# Mutating a minibinder against thiamine-phosphate synthase

Our target was a bacterial thiamine-phosphate synthase.

Target sequence: MNKDLLKLYLVTDRYLCGKLGPIDTVKQAVMGGVTCVQLRDKDCTTNELIRYGKHIKEFLDQNNIPLIVNDNLEAAIQIGASGIHVGQSDMKVSDIRATIGSSMIVGLSCENLEQAKLVDNRDVDYVGISPLFTTPTKHDHSIPIGMQGLSDMIQLLDLPCVAIGGIKVEHCREIFSRGASGVAVISAICGQPSPEMAARRFRNEIKSFEKDPND

Starting minibinder: MARRRFPPLTPDELLAYALFSAIRRSDNPKLQKLADEDDYLDQYVEFLQGKDPKKIFEKVLSLVKKVLSEEELQEFLEEYARLLEEFEREQ

The two are predicted to dock like this:
């Protein structure tokens, strides 16, 4: 897959988008330089997610931004999403790949080295390394991986990796210097007074690293 | 377990949100069918776009009234009231 799509990866959360709501948050974040959007909404029915996702996809296609759907493979297919992202307790990636072949991107969350060791590159196109740090937006209280854990998992995996969990703008340089292909954020963009400016601060930091990785 | 399930909403937004939630949670087959129809789903997307929540509430409630008998509507409105009170406590 083109790993440049993963550089600044927005994960939506309807509860954190505030009065702006999730659709306008996505629009502003894309204007700020988000490169990938995951549609994540655990409270939708499948048909609600499909209608909502088709609306989002129409906008994202105009801007050449891939849409990734969380969890719901039926919704991902009916929306015509660019991909699907799942966690360890969701549908198995081997079953997903058997259903869709190479037609969509498949992302998998990994929380530790044991999970990373089980990743099959035939089934998975990228890994979300989660959670990097503690964050108020996470309620499962997983043990944070940290920067050394990030490095260890990236070295083990022969796939693009996206770091997620508690990431702020000042973390980006180190995350990319350790070999990550991208950063994924929720509350650092969702619910901010200007999601566009929040996304731009991330994008500018990533561009600064790309210009001078040894700085 | 009484964790916040949605962002802080205005009173009108909360009324509409609770109405969608009550329809989604209903065991009534007429409401289950309504929840899959284009008119309902379009109102859901408008709500996510931040459109006028009063107009959305009125439109969705009118859709409910078209499919339910008077007795079914009373039962639904009682459930809606209980759910709305729950969401108000969680704000």
């Amino acid at each position: 897959m083109n790993k440049d799509l993963l550089k600044l990866y927005l994960v939506t959360d309807r509860y954190l988008c505030g009065k702006l709501g999730p659709i306008d948050t996505v629009k502003q974040a894309v204007m700020g330089g988000v490169t990938c959007v995951q549609l994540r909404d655990k409270d939708c029915t499948t048909n609600e997610l499909i209608r909502y996702g088709k609306h989002i996809k129409e906008f994202l296609d105009q801007n050449n931004i891939p849409l990734i759907v969380n969890d719901n493979l039926e919704a991902a297919i009916q929306i015509g999403a660019s991909g699907i992202h799942v966690g360890q307790s969701d549908m198995k990636v081997s079953d997903i790949r058997a259903t869709i072949g190479s037609s969509m991107i498949v992302g998998l969350s990994c929380e530790n080295l044991e999970q990373a060791k089980l990743v099959d590159n035939r089934d998975v196109d990228y890994v979300g390394i989660s959670p990097l740090f503690t964050t108020p937006t996470k309620h499962d209280h997983s043990i944070p991986i940290g920067m050394q854990g990030l490095s260890d998992m990236i070295q083990l995996l022969d796939l693009p990796c996206v770091a997620i969990g508690g990431i702020k703008v000042e973390h980006c340089r180190e995350i990319f210097s350790r070999g990550a292909s991208g950063v994924a954020v929720i509350s650092a963009i969702c619910g901010q007074p200007s999601p566009e400016m929040a996304a731009r601060r991330f994008r500018n930091e990533i561009k600064s690293f790309e210009k001078d990785p040894n700085d | 377990m009484a964790r916040r399930r949605f962002p802080p909403l205005t009173p009108d937004e909360l009324l509409a949100y609770a109405l969608f939630s009550a329809i989604r949670r209903s065991d009534n087959p007429k409401l289950q069918k309504l929840a899959d129809e284009d008119d309902y789903l379009d109102q859901y997307v408008e709500f996510l776009q931040g459109k006028d929540p009063k107009k959305i509430f009125e439109k969705v409630l009118s859709l409910v009234k078209k499919v339910l008998s008077e007795e079914e509507l009373q039962e639904f409105l009682e459930e809606y009231a209980r759910l709305l009170e729950e969401f108000e406590r969680e704000q």

Every structure and outcome here was predicted by computer, with designs judged at the binding interface, and nothing was measured.

## Pro7Phe

Once Pro7Phe was in place, the binder was predicted to hold the target about as before. Pro7, in the binder's N-terminal loop, had rested against target Tyr15. The larger phenylalanine lay against target Leu16 and Gly18 instead, and binder Arg5 also slipped off Tyr15. We can read that as a roughly even trade of contacts. The starting design remained our template, meaning the best design so far, on which the next mutant was built.

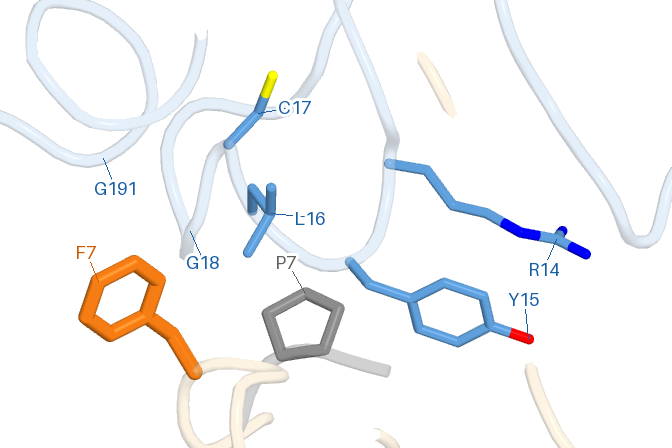
Pro7Phe near target Tyr15, Leu16 and Gly18, with the old side chain in gray, the new one in orange and target residues in blue. Only one of the repeated predictions is pictured each time, with dashes for its possible hydrogen bonds; only those that persist from model to model count as bonds in the text.

## Tyr44Phe

With Tyr44Phe applied, predicted binding was enhanced. Tyr44, on the binder's third helix, had hydrogen-bonded to target Arg14 and nestled against Arg14, Cys44 and Glu48. Phenylalanine kept only the contacts with Cys44 and Glu48. Elsewhere, binder Tyr40 lost its hydrogen bond to target Glu48, and binder Arg5 came away from target Tyr15.

So the contacts alone did not explain the gain. One possibility is that the hydroxyl cost more to pull out of water than its hydrogen bond repaid. Phe44 went into the template.

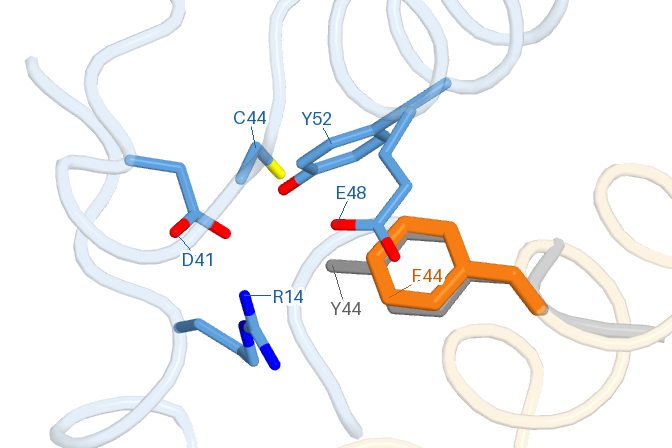
Tyr44Phe among target Arg14, Cys44, Glu48 and Tyr52.

## Asp38Asn + Asp42Leu + Leu48Ile

The computed result for Asp38Asn + Asp42Leu + Leu48Ile was far weaker binding. In the template's third helix, Asp38 and Asp42 had formed salt bridges with target Arg51, while Leu48 had fitted against target Arg14, Pro22 and Tyr52. The mutant could not be placed reliably on the target, so we had no new contacts to inspect.

Removing the negative charges around an arginine could have done the damage. So could isoleucine, which branches closer to the backbone than leucine and fills space differently. We could not separate these effects, and the template stood.

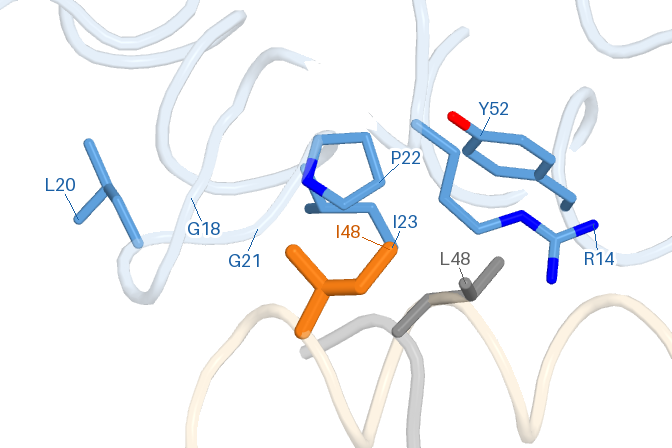
Leu48Ile, with the mutant laid onto the earlier design's pose, beside target Arg14, Pro22, Ile23 and Tyr52.

## Leu9Tyr

The binder was altered by Leu9Tyr, and its modelled grip tightened. Neither leucine nor tyrosine at this loop position kept up a contact with the target, and binder Arg24 actually lost its hydrogen bond to the backbone of target Asp43. The contacts therefore offered no explanation, although the aromatic ring may have changed how the loop settled. Tyr9 was carried forward with Phe44.

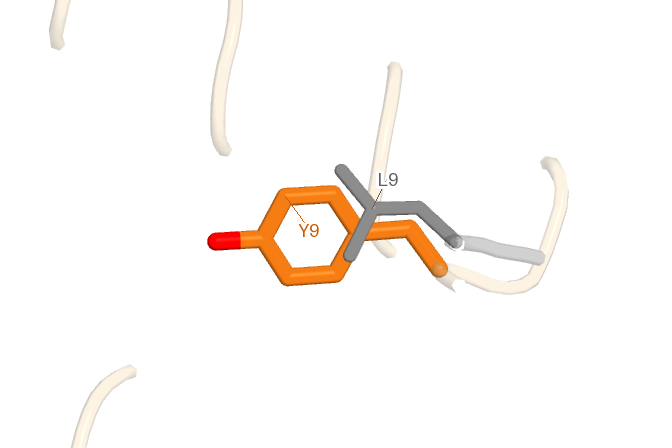
Leu9Tyr, with no target residue close enough to be drawn.

## Phe44Met

Let's talk about Phe44Met, which hurt predicted binding. The binder's phenylalanine had touched target Cys44 and Glu48, whereas methionine reached only Glu48. Methionine is also hydrophobic, but it is slender and flexible, and probably covered this patch less well than a flat, rigid ring. Taken with the earlier tyrosine, this suggested a preference for a ring without a polar tip. The template kept Phe44.

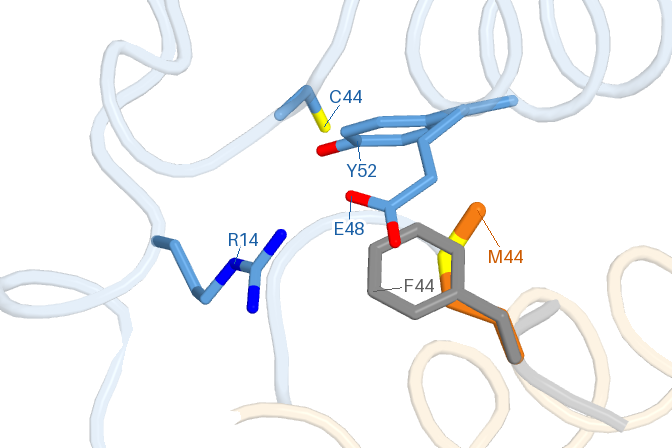
Phe44Met beside target Arg14, Cys44, Glu48 and Tyr52.

## Pro8Glu + Leu41Phe + Leu48Ile

It seemed from the prediction that Pro8Glu + Leu41Phe + Leu48Ile bound far less strongly than the template. Binder Pro8, in the loop, had only grazed target Lys19. The helical leucines were much more involved, Leu41 with target Asn47, Glu48 and Arg51, and Leu48 with target Arg14, Pro22 and Tyr52.

No trustworthy bound arrangement emerged for the mutant. Phenylalanine may have been too bulky at position 41. Notice also that Leu48Ile had now appeared in two large losses, which made it a suspect, though it was never tested alone. None of these mutations was kept.

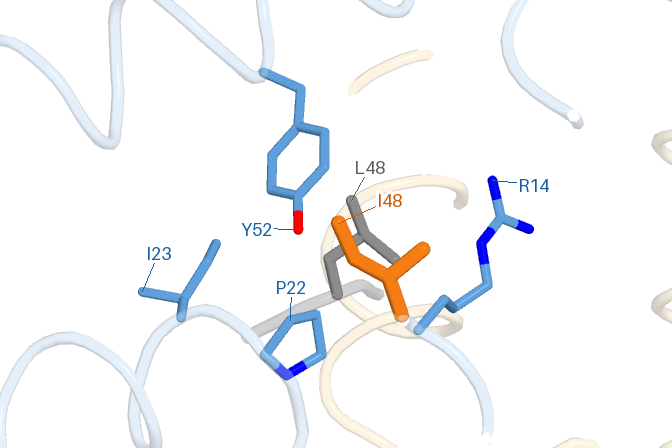
Leu48Ile with target Arg14, Pro22, Ile23 and Tyr52.

## Tyr17Phe + Val45Asn + Leu48Gln

Once Tyr17Phe + Val45Asn + Leu48Gln was introduced, the binder was expected to hold on far more loosely. Tyr17, on its first helix, had merely brushed target Arg14, Tyr15 and Asp43. Binder Val45 had leaned on target Arg51 and His55, and Leu48 had occupied its usual place by target Arg14, Pro22 and Tyr52.

The mutant's position on the target was too uncertain to assign contacts. Amides give up favorable interactions with water when buried, so putting them in place of valine and leucine was a plausible cause, although Tyr17Phe could have contributed. The template was unchanged.

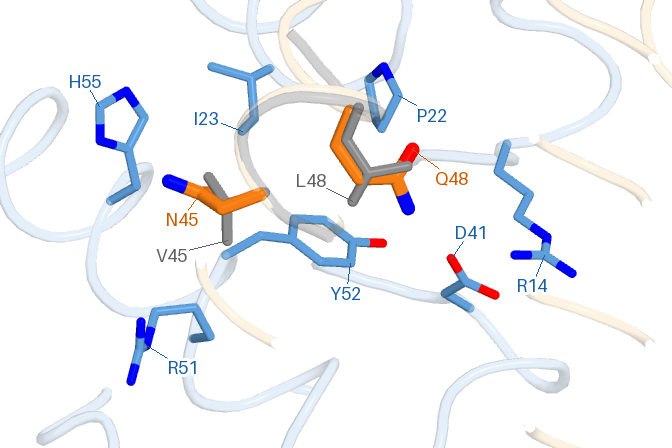
Leu48Gln and Val45Asn facing target Arg14, Pro22, Ile23, Arg51, Tyr52 and His55.

## Arg5Val + Pro8Gln + Leu41His

With Arg5Val + Pro8Gln + Leu41His applied, computed binding was sharply reduced. The binder's loop residues Arg5 and Pro8 had made only glancing contact with target Tyr15 and Lys19, respectively, while Leu41 had sat against target Asn47, Glu48 and Arg51.

Again, we had no dependable picture of the complex. A polar histidine ring might fit poorly where leucine had lain along those side chains, but the loop mutations, including the loss of a positive charge, could have mattered too. We stayed with the template.

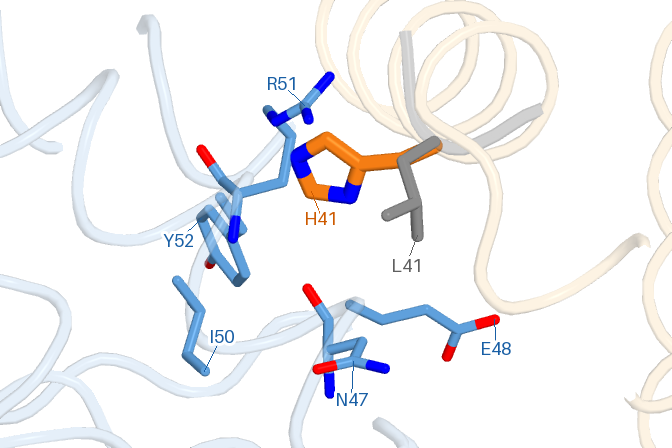
Leu41His, with the mutant laid onto the earlier design's pose, near target Asn47, Glu48 and Arg51.

## Asp36Asn

For Asp36Asn, the computation gave essentially unaltered binding. Asp36, on the binder's second helix, had hydrogen-bonded to target Asn47, and asparagine did the same. The two side chains are similar in shape and both can accept a hydrogen bond, so the charge appeared dispensable against this neutral partner. The template stayed as it was.

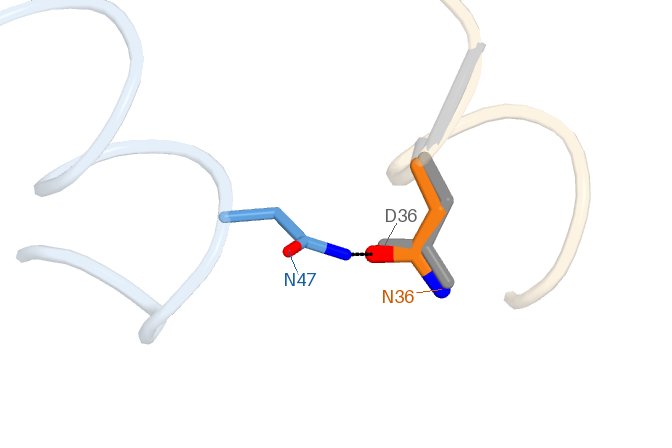
Asp36Asn next to target Asn47.

## Tyr17Leu

The binder was changed by Tyr17Leu, and its predicted grip stayed much as it was. Tyrosine had skimmed target Arg14, Tyr15 and Asp43, and leucine skimmed only Arg14. Binder Arg24 gave up its salt bridge with target Glu48 and settled against target Asp43, hydrogen-bonding to its backbone, while binder Tyr40 regained its hydrogen bond to Glu48. These shifts may have cancelled out, and the leucine was not retained.

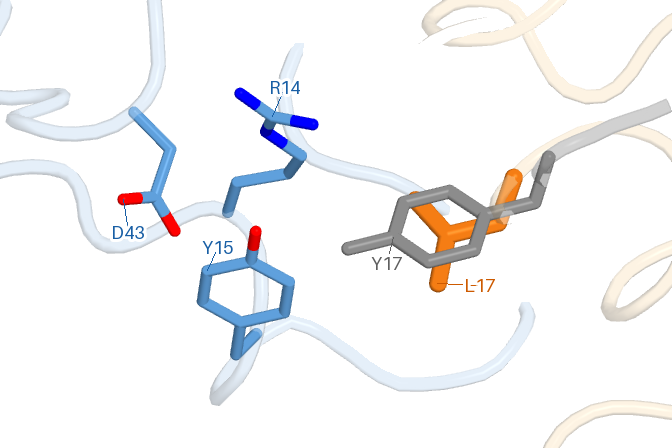
Tyr17Leu near target Arg14, Tyr15 and Asp43.

## Val45Ile

Let's turn to Val45Ile, which made no real difference to modelled binding. Isoleucine preserved the valine's contacts with target Arg51 and His55 and also reached Tyr52. Binder Asp36 moved against target Asn47, and hydrogen bonds appeared from binder Arg24 to the target's Asp43 backbone and from binder Tyr40 to target Glu48.

There was apparently room for a slightly larger hydrophobic residue, but added contacts did not automatically make a better design. The template kept Val45.

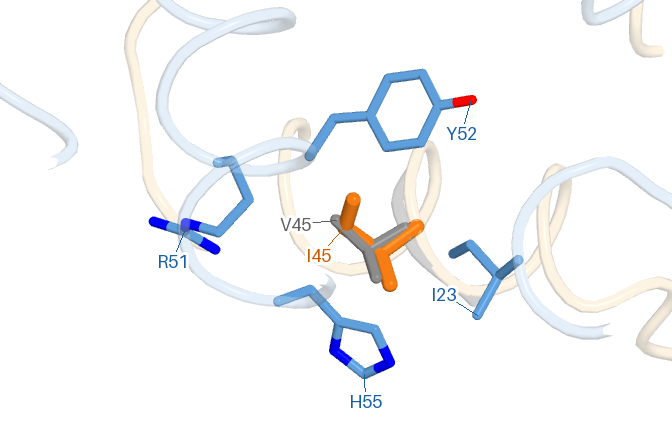
Val45Ile among target Ile23, Arg51, Tyr52 and His55.

## Pro8Asn + Asp36Asn + Gln49Glu

The Pro8Asn + Asp36Asn + Gln49Glu mutant seemed, as modelled, to bind more strongly than the template. Binder Pro8 had just reached target Lys19, while Asn8 had no persistent partner in this comparison. Asn36 preserved the hydrogen bond to target Asn47. On the third helix, Glu49 kept the glutamine's contact with target Ile23 and its hydrogen bond to target His55, and now also pressed against that histidine. Binder Arg24 recovered its hydrogen bond to the target's Asp43 backbone.

A carboxylate is a good partner for histidine, and Asp36Asn alone had been neutral, so Glu49 was a tempting explanation. Still, nothing isolated it from the other mutations. All three entered the template.

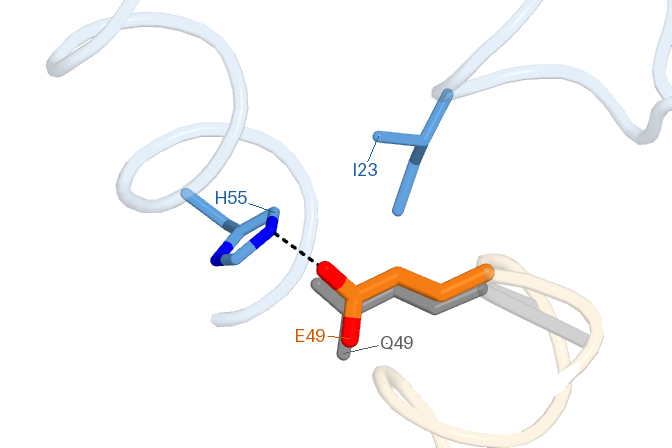
Gln49Glu beside target Ile23 and His55.

## Tyr17Asp

Once Tyr17Asp was made, the binder was predicted to hold the target more tightly. In the current template, Tyr17 had hydrogen-bonded to target Tyr15. Aspartate formed a salt bridge with target Arg14 instead. Since leucine here had changed little, the benefit probably came from the negative charge more than from removing the ring.

The binder's loop shifted as well. Its Arg3 gained a hydrogen bond to the backbone of target Pro136, its Arg5 formed a salt bridge with target Asp43, and its Pro7 moved from target Tyr15 to Leu16. Asp17 joined the template.

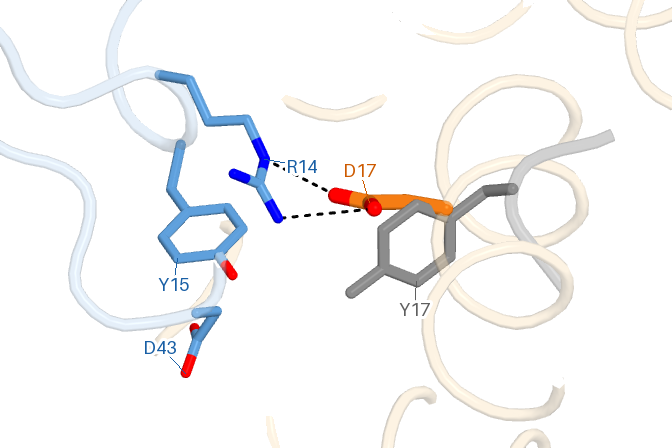
Tyr17Asp near target Arg14, Tyr15 and Asp43.

## Glu78Ala

With Glu78Ala applied, expected binding was maintained. This position, on the binder's fifth helix, had no lasting contact with the target before or after, which likely explained its tolerance. Binder Arg3 lost its hold on target Pro136 and Thr137 at no evident cost. The mutation was not carried forward.

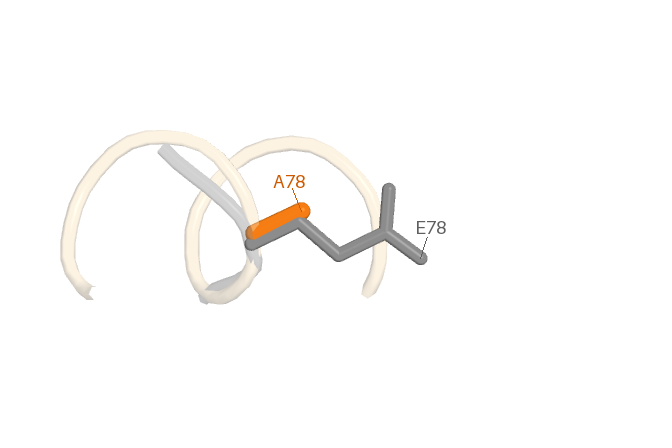
Glu78Ala, with no target residue near enough to be shown.

## Met1Ser

The computed outcome for Met1Ser was practically unchanged binding. Neither residue at the binder's N-terminus engaged the target consistently. Binder Thr10 picked up a contact with target Lys19, and binder Tyr40 lost its hydrogen bond to target Glu48, a bond that had come and gone without tracking the outcomes. The template kept Met1.

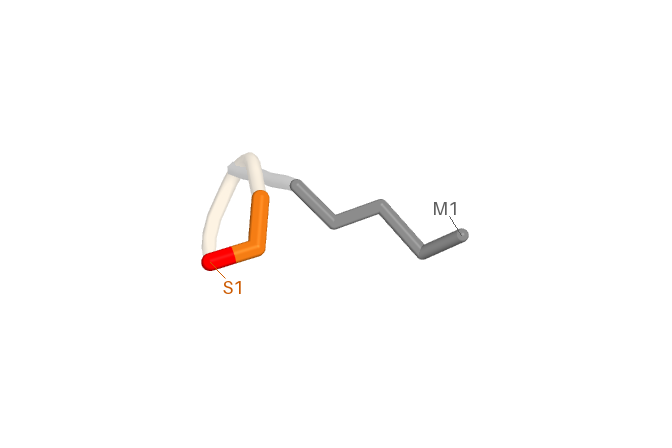
Met1Ser, with no target residue close enough to appear.

## Pro8Asn + Leu9Tyr + Tyr17Asp + Asp36Asn + Tyr44Phe + Gln49Glu

These six mutations together gave the best design overall. It was predicted to bind far better than the starting design, and its interface was modelled with confidence. In that final model, binder Asn8 touched target Leu16 and hydrogen-bonded to its backbone, and binder Tyr9 lay against target Tyr15, although neither had shown a steady contact when introduced.

Final sequence: MARRRFPNYTPDELLADALFSAIRRSDNPKLQKLANEDDYLDQFVEFLEGKDPKKIFEKVLSLVKKVLSEEELQEFLEEYARLLEEFEREQ

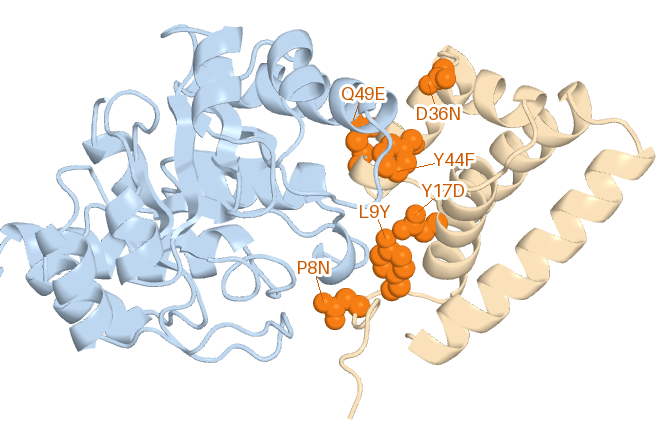
The whole final complex, with the target in pale blue, the binder in pale orange and the side chains that differ from the start as orange spheres.

So what did this target want? The predictions favored a hydrophobic face on the binder's third helix. Leu41 met target Asn47, Glu48 and Arg51, and Phe44 met target Arg14, Cys44 and Glu48. Valine or isoleucine at 45 met target Arg51 and His55, and Leu48 met target Arg14, Pro22, Ile23 and Tyr52.

Around that face, the favored design placed acidic side chains: Asp17 toward target Arg14, Asp38 and Asp42 toward target Arg51, and Glu49 toward target His55. Of these, only Asp17 was tested alone. Binder Arg24 answered the target's acidic Asp43 and Glu48, either aspartate or asparagine at 36 served target Asn47, and the N-terminal loop covered target Tyr15 and Leu16.

As for what to avoid, the predictions disfavored tyrosine or methionine in place of Phe44. Above all, they disfavored the combinations that replaced Leu41 or Leu48. Those leucines were never changed alone, but every mutant lacking either one suffered a large loss of predicted binding.